Q: The target is UDP-glycosyltransferase 83A1-like, from Poales.

Target sequence: MAAPHVLALPFPAQGHVIPLMQLSHRLVEHGVEVTFVNTEANHALELDAMPADGAGRPPLDGIHLVGVPDGLADGDDRKDIGKLVDALPRHMPGCLEELVRRVEASGGTKISWLIADQGMGWAFEVANKLGIRAACF

Starting minibinder sequence: GTYTATVDGLTVTVDLSPDELAAGDEPNAVEVEVDVTDEDGNTVTVEALFLRNPKLDPLLLFNAIDGIVRMFSLKDGVLTYQ

Modelled complex:
Amino acid sequence: MAAPHVLALPFPAQGHVIPLMQLSHRLVEHGVEVTFVNTEANHALELDAMPADGAGRPPLDGIHLVGVPDGLADGDDRKDIGKLVDALPRHMPGCLEELVRRVEASGGTKISWLIADQGMGWAFEVANKLGIRAACF
Amino acid sequence: GTYTATVDGLTVTVDLSPDELAAGDEPNAVEVEVDVTDEDGNTVTVEALFLRNPKLDPLLLFNAIDGIVRMFSLKDGVLTYQ
Repeated sequence: MAAPHVLALPFPAQGHVIPLMQLSHRLVEHGVEVTFVNTEANHALELDAMPADGAGRPPLDGIHLVGVPDGLADGDDRKDIGKLVDALPRHMPGCLEELVRRVEASGGTKISWLIADQGMGWAFEVANKLGIRAACF
Repeated sequence: GTYTATVDGLTVTVDLSPDELAAGDEPNAVEVEVDVTDEDGNTVTVEALFLRNPKLDPLLLFNAIDGIVRMFSLKDGVLTYQ
């Protein structure tokens, strides 16, 4: 059977990202392809933290880190959970739809599962619209 | 064989044939059916992924009727919740 492709959507605050990333690593070790969604703010920080000479850990095959806007202004405090909860459902649903369509258009394995943090409950409506099996993390 | 475990008041049962239990040469997945029985004895069958790896204990991945994703490892005939 062809390996499935999972869209992993953490709540974008520290303490929520690591557990879902750990699940994603287990899935990749067992042949599952994972697209792991970060906010653009967190994605840029992770790239800047990587060693310039490439001395970090080797990337795992099958994990694709993708940056998506969180809907906050440049000066907003990303540690303000209330602002995140309020902003995420405004902009991220459309960005996720475009991401899924882009993955499908690339000729790779279609996304067939969404695994979303409990704090990202709005994502279930997106999955339902796209016909993707959705599970709560 | 037939494997059973409990999690969050649910009884999880999966029947895996020898072909489903056999890992190939590379990591892969097979769709299997899992029976989830609640505390009232109501059983629902859901699709699950049985994730196999020649170097690692296999994983069983599904979301139960409550929508919550659950993952078990299978080692020595025992399902262990992850």

A: The structures and binding effects that follow may be plausible, but all are computed rather than measured.

Q: Judge the binder mutation E31→L: does predicted binding drop?

A: Yes, steeply, so the starting design remains the template, the best design so far. E31, on the binder's third strand, rests against the target's M1. With leucine, the binder has no reliable modelled position. Leucine could plausibly pack against methionine too, so that contact alone doesn't explain the loss.

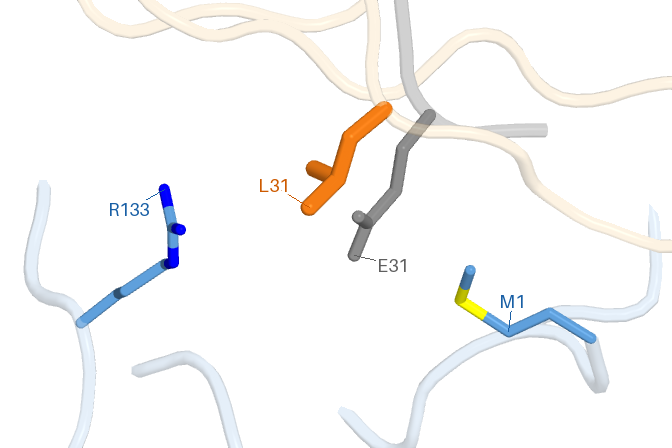
E31→L near the target's M1 and R133, with the old side chain gray, the new one orange and target residues blue. The close-ups each come from a single predicted structure, whose polar contacts are dashed; the discussion ignores those that don't recur across predictions.

Q: Would F62→L be a step backward?

A: Yes, predicted binding worsens. F62, on the binder's fifth strand, only grazes the target's W113 and R133. Leucine makes no lasting contact, and binder V69 stops packing against target C136. The larger aromatic ring may help hold this region in shape.

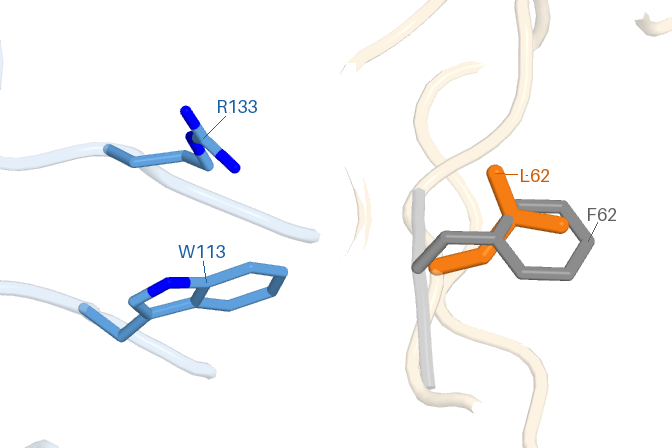
F62→L with the target's W113 and R133.

Q: Tag P27→R/D57→L as better, worse or a tie.

A: Much worse, by prediction. Both are binder loop residues that meet H30 on a target helix, P27 by packing and D57 through a backbone hydrogen bond. The variant finds no dependable placement. Losing a rigid proline or a polar aspartate could unsettle these loops, but their effects can't be separated.

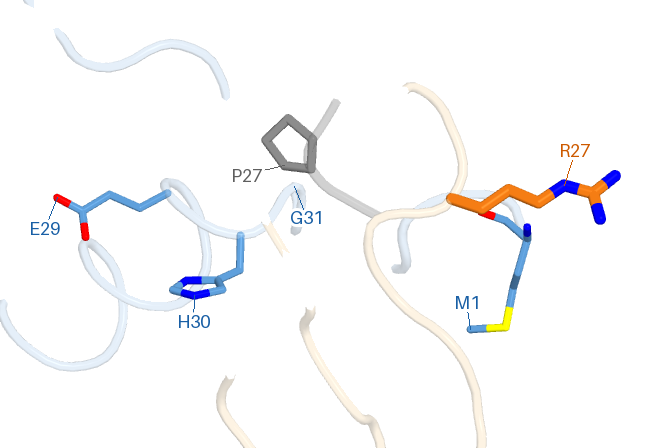
P27→R, laid onto the earlier design's pose, with the target's M1, E29, H30 and G31.

Q: Compared with the template, does D57→K/L59→E improve predicted binding?

A: No, it declines sharply. Binder K57 keeps the backbone hydrogen bond to target H30. On the fifth strand, L59 lies against the target's R26 and H30, whereas glutamate forms a salt bridge with R26 and still touches H30. Binder V69 loses target I115. The new charge pair may not repay the loss of hydrophobic packing, though the lysine could also be responsible.

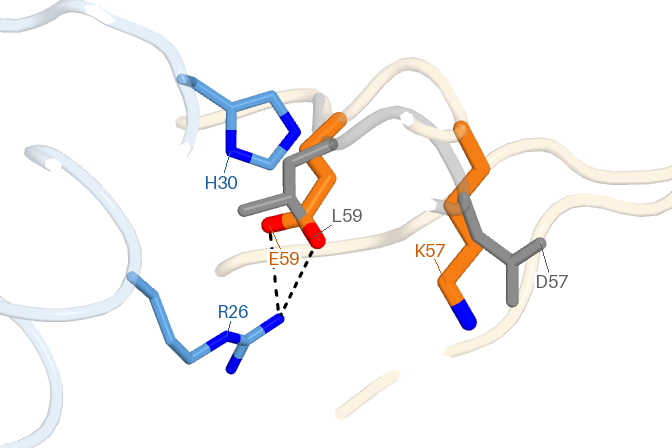
D57→K/L59→E with the target's R26 and H30.

Q: Hypothetically, would I68→R make binding worse or better?

A: Far worse, as modelled. I68, on the binder's sixth strand, brushes target C136, and arginine only skims Q118, C136 and F137. These faint contacts explain little. Isoleucine favors strands, so replacing it may disturb the neighboring G67 and V69, which hydrogen-bond to the target's backbone.

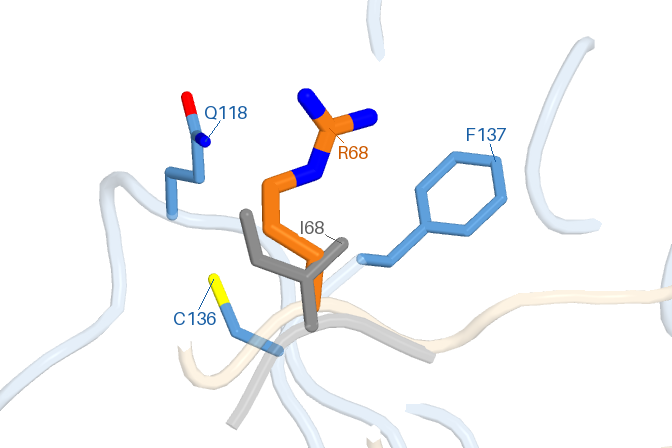
I68→R with the target's Q118, C136 and F137.

Q: After A29→I/L49→W, is the binder expected to attach better?

A: Yes, it attaches better in the prediction, and this design becomes the template. On the binder's third strand, A29 hardly reaches the target's M1 and P4, while isoleucine packs against P4, G31 and V32. On the fourth, L49 meets the target's P4 and W113, and tryptophan extends this to V6 and V32, although binder L51 gives up V32. Larger hydrophobic side chains probably cover this nonpolar patch more fully, but neither mutation can be credited alone.

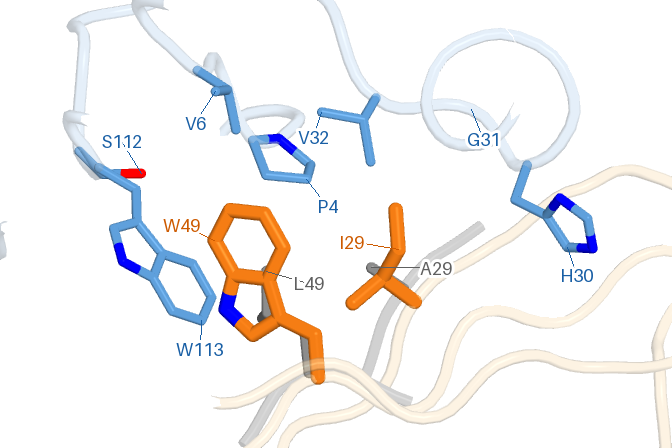
A29→I/L49→W with target residues including P4, V6, G31, V32 and W113.

Q: Judge E47→Y: does computed binding fall?

A: Yes, a long way. E47, on the binder's fourth strand, makes a backbone hydrogen bond with target R133. Tyrosine holds no stable contact, while binder I29 loses target G31 and W49 loses target V32. Glutamate's negative charge may suit the area around that arginine, even without a modelled salt bridge.

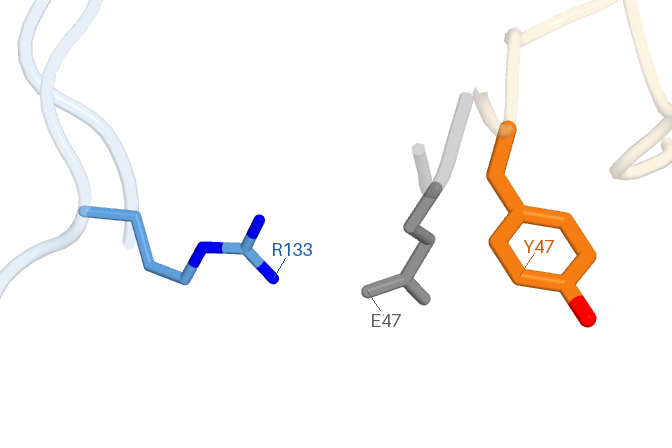
E47→Y with the target's R133.

Q: Would L61→Y/N63→D set the binder back?

A: Yes, predicted binding worsens greatly. Both sit on the binder's fifth strand and pack against target W113, and N63 also touches A135 and hydrogen-bonds to R133. The variant has no convincing bound arrangement. Tyrosine may crowd the site, or aspartate may be costly to bury.

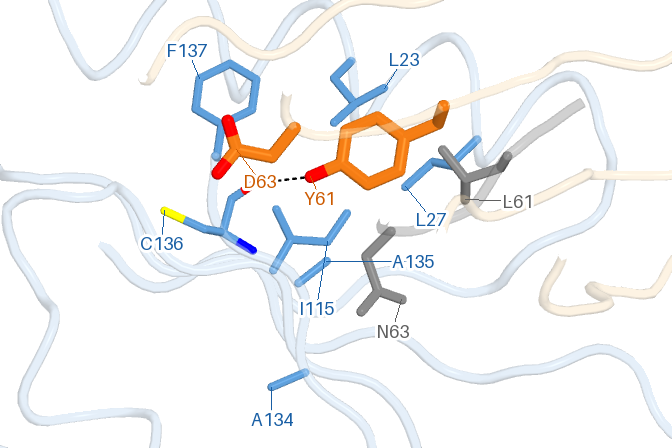
L61→Y/N63→D with target residues including L23, L27, I115 and A135.

Q: Is F62→E better, worse or a tie?

A: Far worse, in the prediction. The binder's phenylalanine lies just within reach of the target's W113 and R133, and with glutamate the complex can't be modelled with confidence. Since leucine also falls short, the ring may have a structural role that a smaller or charged side chain can't fill.

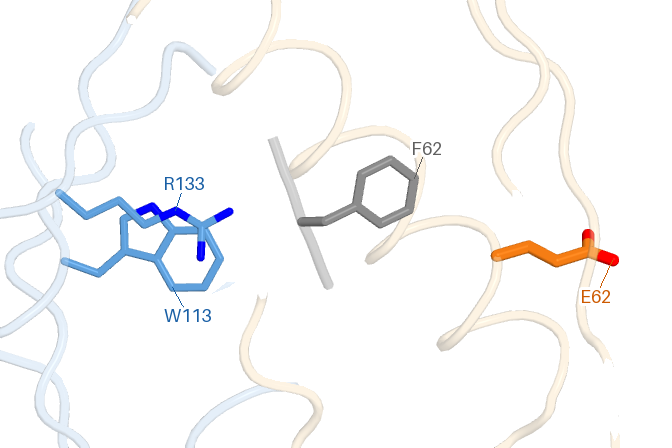
F62→E, laid onto the earlier design's pose, with the target's W113 and R133.

Q: Against the template, does R52→K improve predicted binding?

A: Yes, it improves, and K52 joins I29 and W49 in the template. This position on the binder's fourth strand makes only glancing contact with target H30, before and after. Both side chains are positive, and the contacts don't explain the gain.

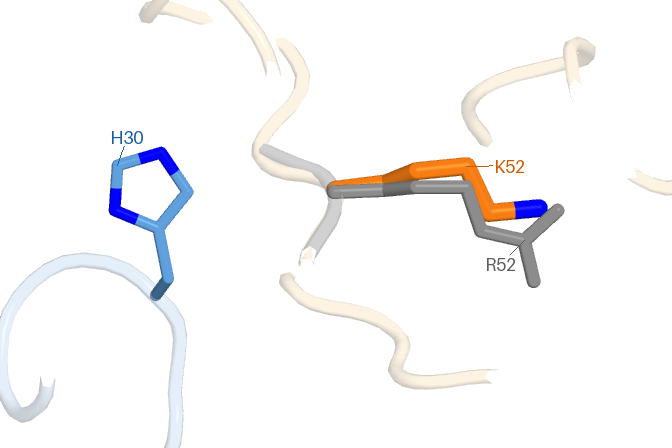
R52→K with the target's H30.

Q: Would K52→R/D57→S make modelled binding worse or better?

A: Much worse. The restored arginine still just grazes target H30, and serine keeps the loop's backbone hydrogen bond to it, but binder N63 loses its hydrogen bond to target R133. Undoing the lysine probably accounts for some of the decline, leaving serine's share uncertain.

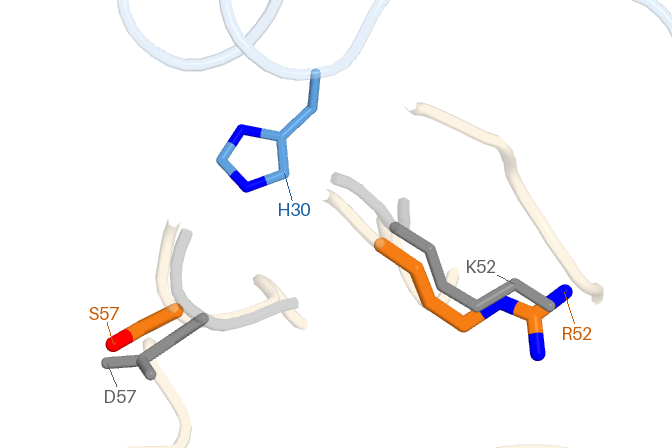
K52→R/D57→S with the target's H30.

Q: After E47→L, does the binder attach better?

A: No, it is predicted to attach less well. Leucine preserves the binder's backbone hydrogen bond to target R133, so that bond is apparently not enough. Glutamate's charge or polarity may be what is missing.

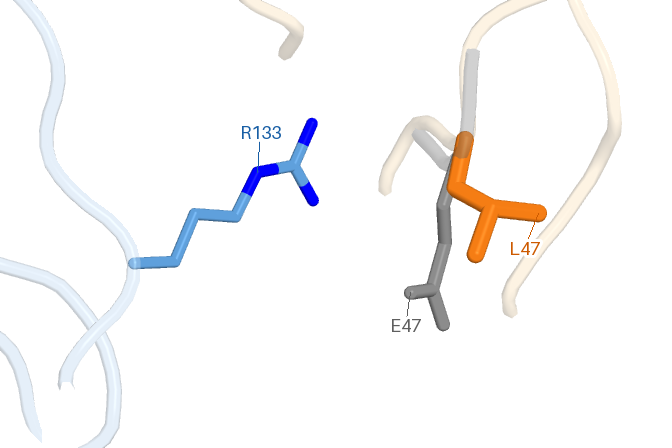
E47→L with the target's R133.

Q: Judge P27→G/L51→Y: does predicted binding drop?

A: Yes, heavily. The binder's P27, in a loop, and L51, on the fourth strand, both lean on target H30. Once they change, no trustworthy placement emerges. Glycine may loosen the loop or tyrosine may be too bulky, and this pair can't distinguish the two.

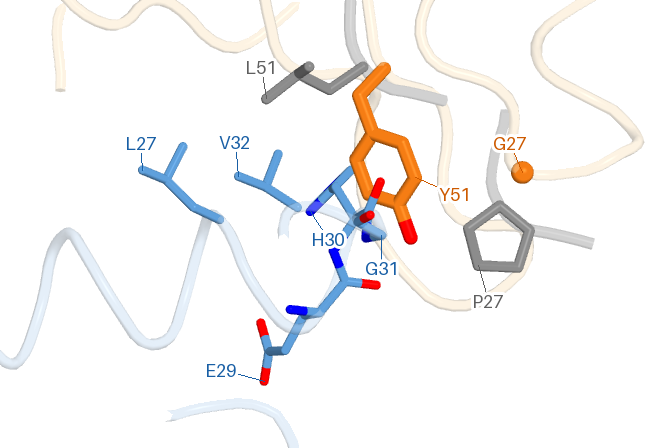
P27→G/L51→Y, laid onto the earlier design's pose, with the target's L27, E29, H30, G31 and V32.

Q: Would E47→Y be a step backward now that the template carries K52?

A: Yes, a large one in predicted binding. This time the binder's tyrosine retains the backbone hydrogen bond to target R133. It fares poorly with or without that bond, which suggests the side chain itself is a poor match.

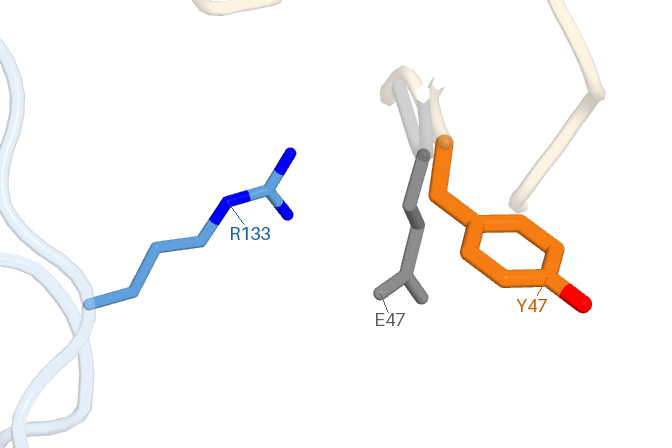
E47→Y with the target's R133.

Q: Tag E47→D/Q82→R as better, worse or a tie.

A: Far worse, as computed. Aspartate is shorter than glutamate and scarcely reaches target R133, with the backbone hydrogen bond gone. At the binder's C-terminus, Q82 hydrogen-bonds to target R26, whereas arginine keeps no regular contact, perhaps through charge repulsion. Binder L61 also loses target W113, and N63 loses its bond to R133. Either mutation could drive the decline.

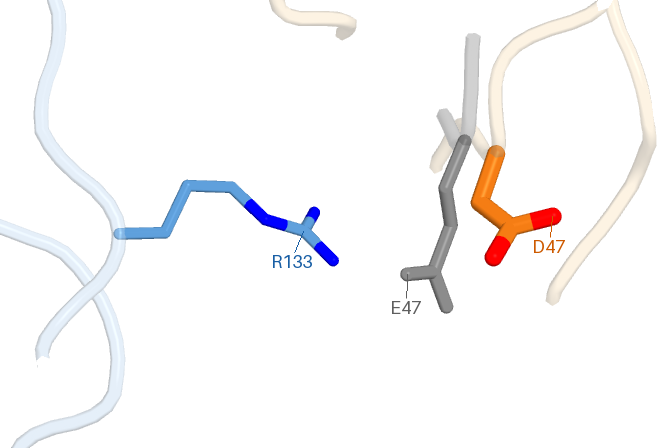
E47→D with the target's R133.

Q: Relative to the template, does L56→F/F62→L improve predicted binding?

A: No, it declines greatly. In the binder's loop, F56 lies against the target's E29 and H30 just as leucine does. L62 loses the light touch on the target's W113 and R133, and binder E47 and N63 both lose their hydrogen bonds to R133. F62→L is unfavorable alone in the starting design, so F56 need not be the main cause.

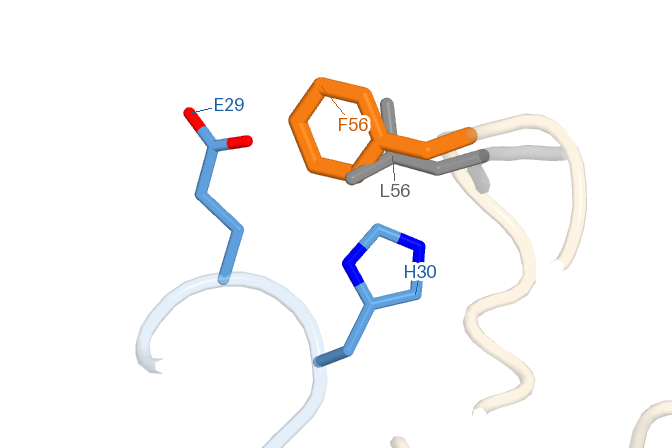
L56→F with the target's E29 and H30.

Q: Hypothetically, would E31→P make binding worse or better?

A: Worse, by prediction. Proline still packs against target M1, and binder I29 picks up target A3. However, binder W49 loses the target's V6 and V32, and V69 loses A135. Proline lacks the backbone NH used in strand pairing, so it may distort the sheet.

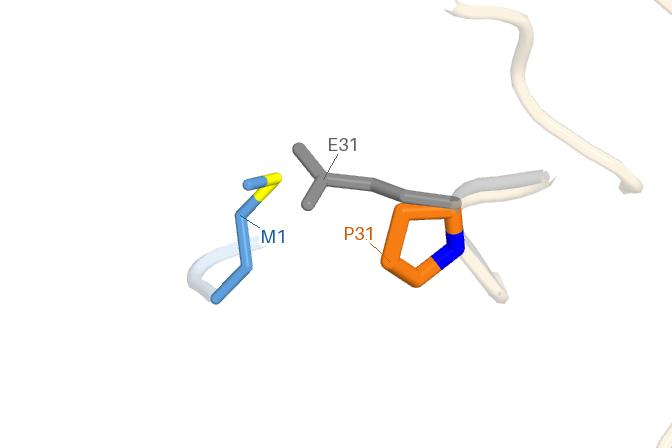
E31→P with the target's M1.

Q: After E31→R, is the binder predicted to attach better?

A: No, much less well. Arginine gives up the contact with target M1 and forms no persistent replacement. Again binder I29 gains target A3, while W49 loses V6 and V32. With leucine, proline and arginine all falling short, glutamate may help keep the binder seated on this patch.

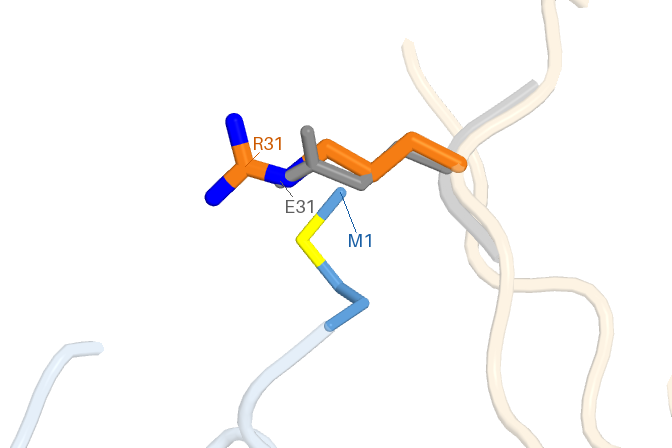
E31→R with the target's M1.

Q: Judge I29→V: does predicted binding drop?

A: No, it holds about steady, and the template keeps isoleucine. Binder I29 packs against target P4. Valine does too, and adds packing and a backbone-to-backbone hydrogen bond with target M1. Both are branched, hydrophobic strand formers, which may explain why they perform alike.

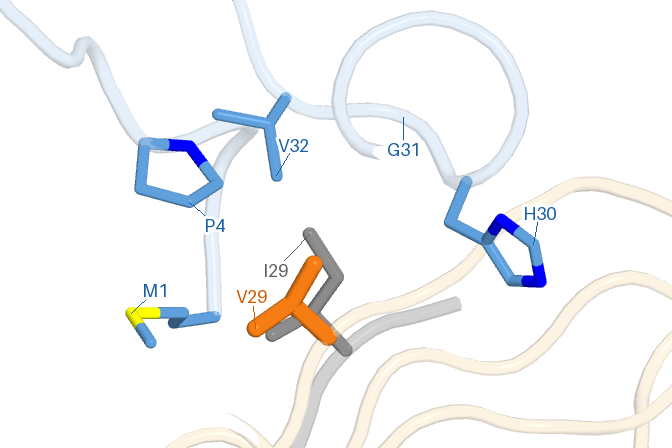
I29→V with the target's M1, P4, H30, G31 and V32.

Q: Which design is best overall?

A: The one carrying A29→I/L49→W/R52→K. It is predicted to bind far better than the starting design, and its interface is modelled with confidence.

Its sequence is: GTYTATVDGLTVTVDLSPDELAAGDEPNIVEVEVDVTDEDGNTVTVEAWFLKNPKLDPLLLFNAIDGIVRMFSLKDGVLTYQ

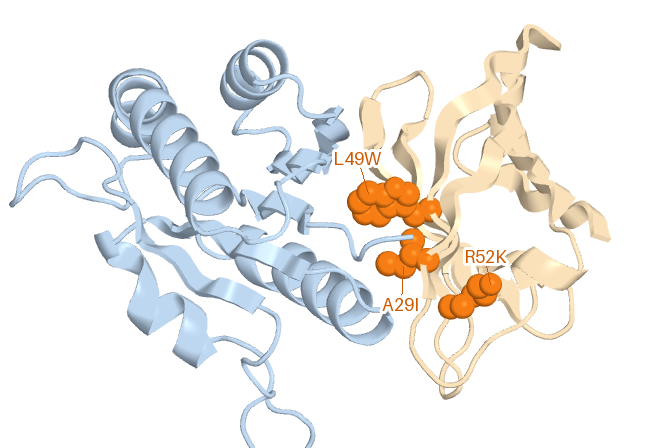
The whole final complex, with the target pale blue, the binder pale orange and side chains that differ from the start as orange spheres.

Q: What does this target want from a binder?

A: The predictions favor hydrophobic cover for the target's P4, V6, V32 and W113, supplied by tryptophan at binder position 49 together with isoleucine or valine at 29.

Along the target's helix, the binder's P27, L51, L56 and L59 pack around H30, while L61 meets L27 and M71 meets L23 and R26. Binder N53, D57 and Q82 add hydrogen bonds to the target's E29, H30 and R26, respectively. The evidence for changes here comes from paired mutations, so individual preferences remain uncertain.

At the target's strand from R133 to F137, binder G67 and V69 pair with the backbone of C136, V69 adds hydrophobic packing, and E47 and N63 hydrogen-bond to R133.

The predictions also favor glutamate at binder positions 31 and 47, lysine over arginine at 52, phenylalanine at 62 and isoleucine at 68. They argue against leucine, proline or arginine at 31, leucine or tyrosine at 47, leucine or glutamate at 62, and arginine at 68. Slight contact with the target doesn't make a position safe to change, and a new salt bridge doesn't guarantee better predicted binding.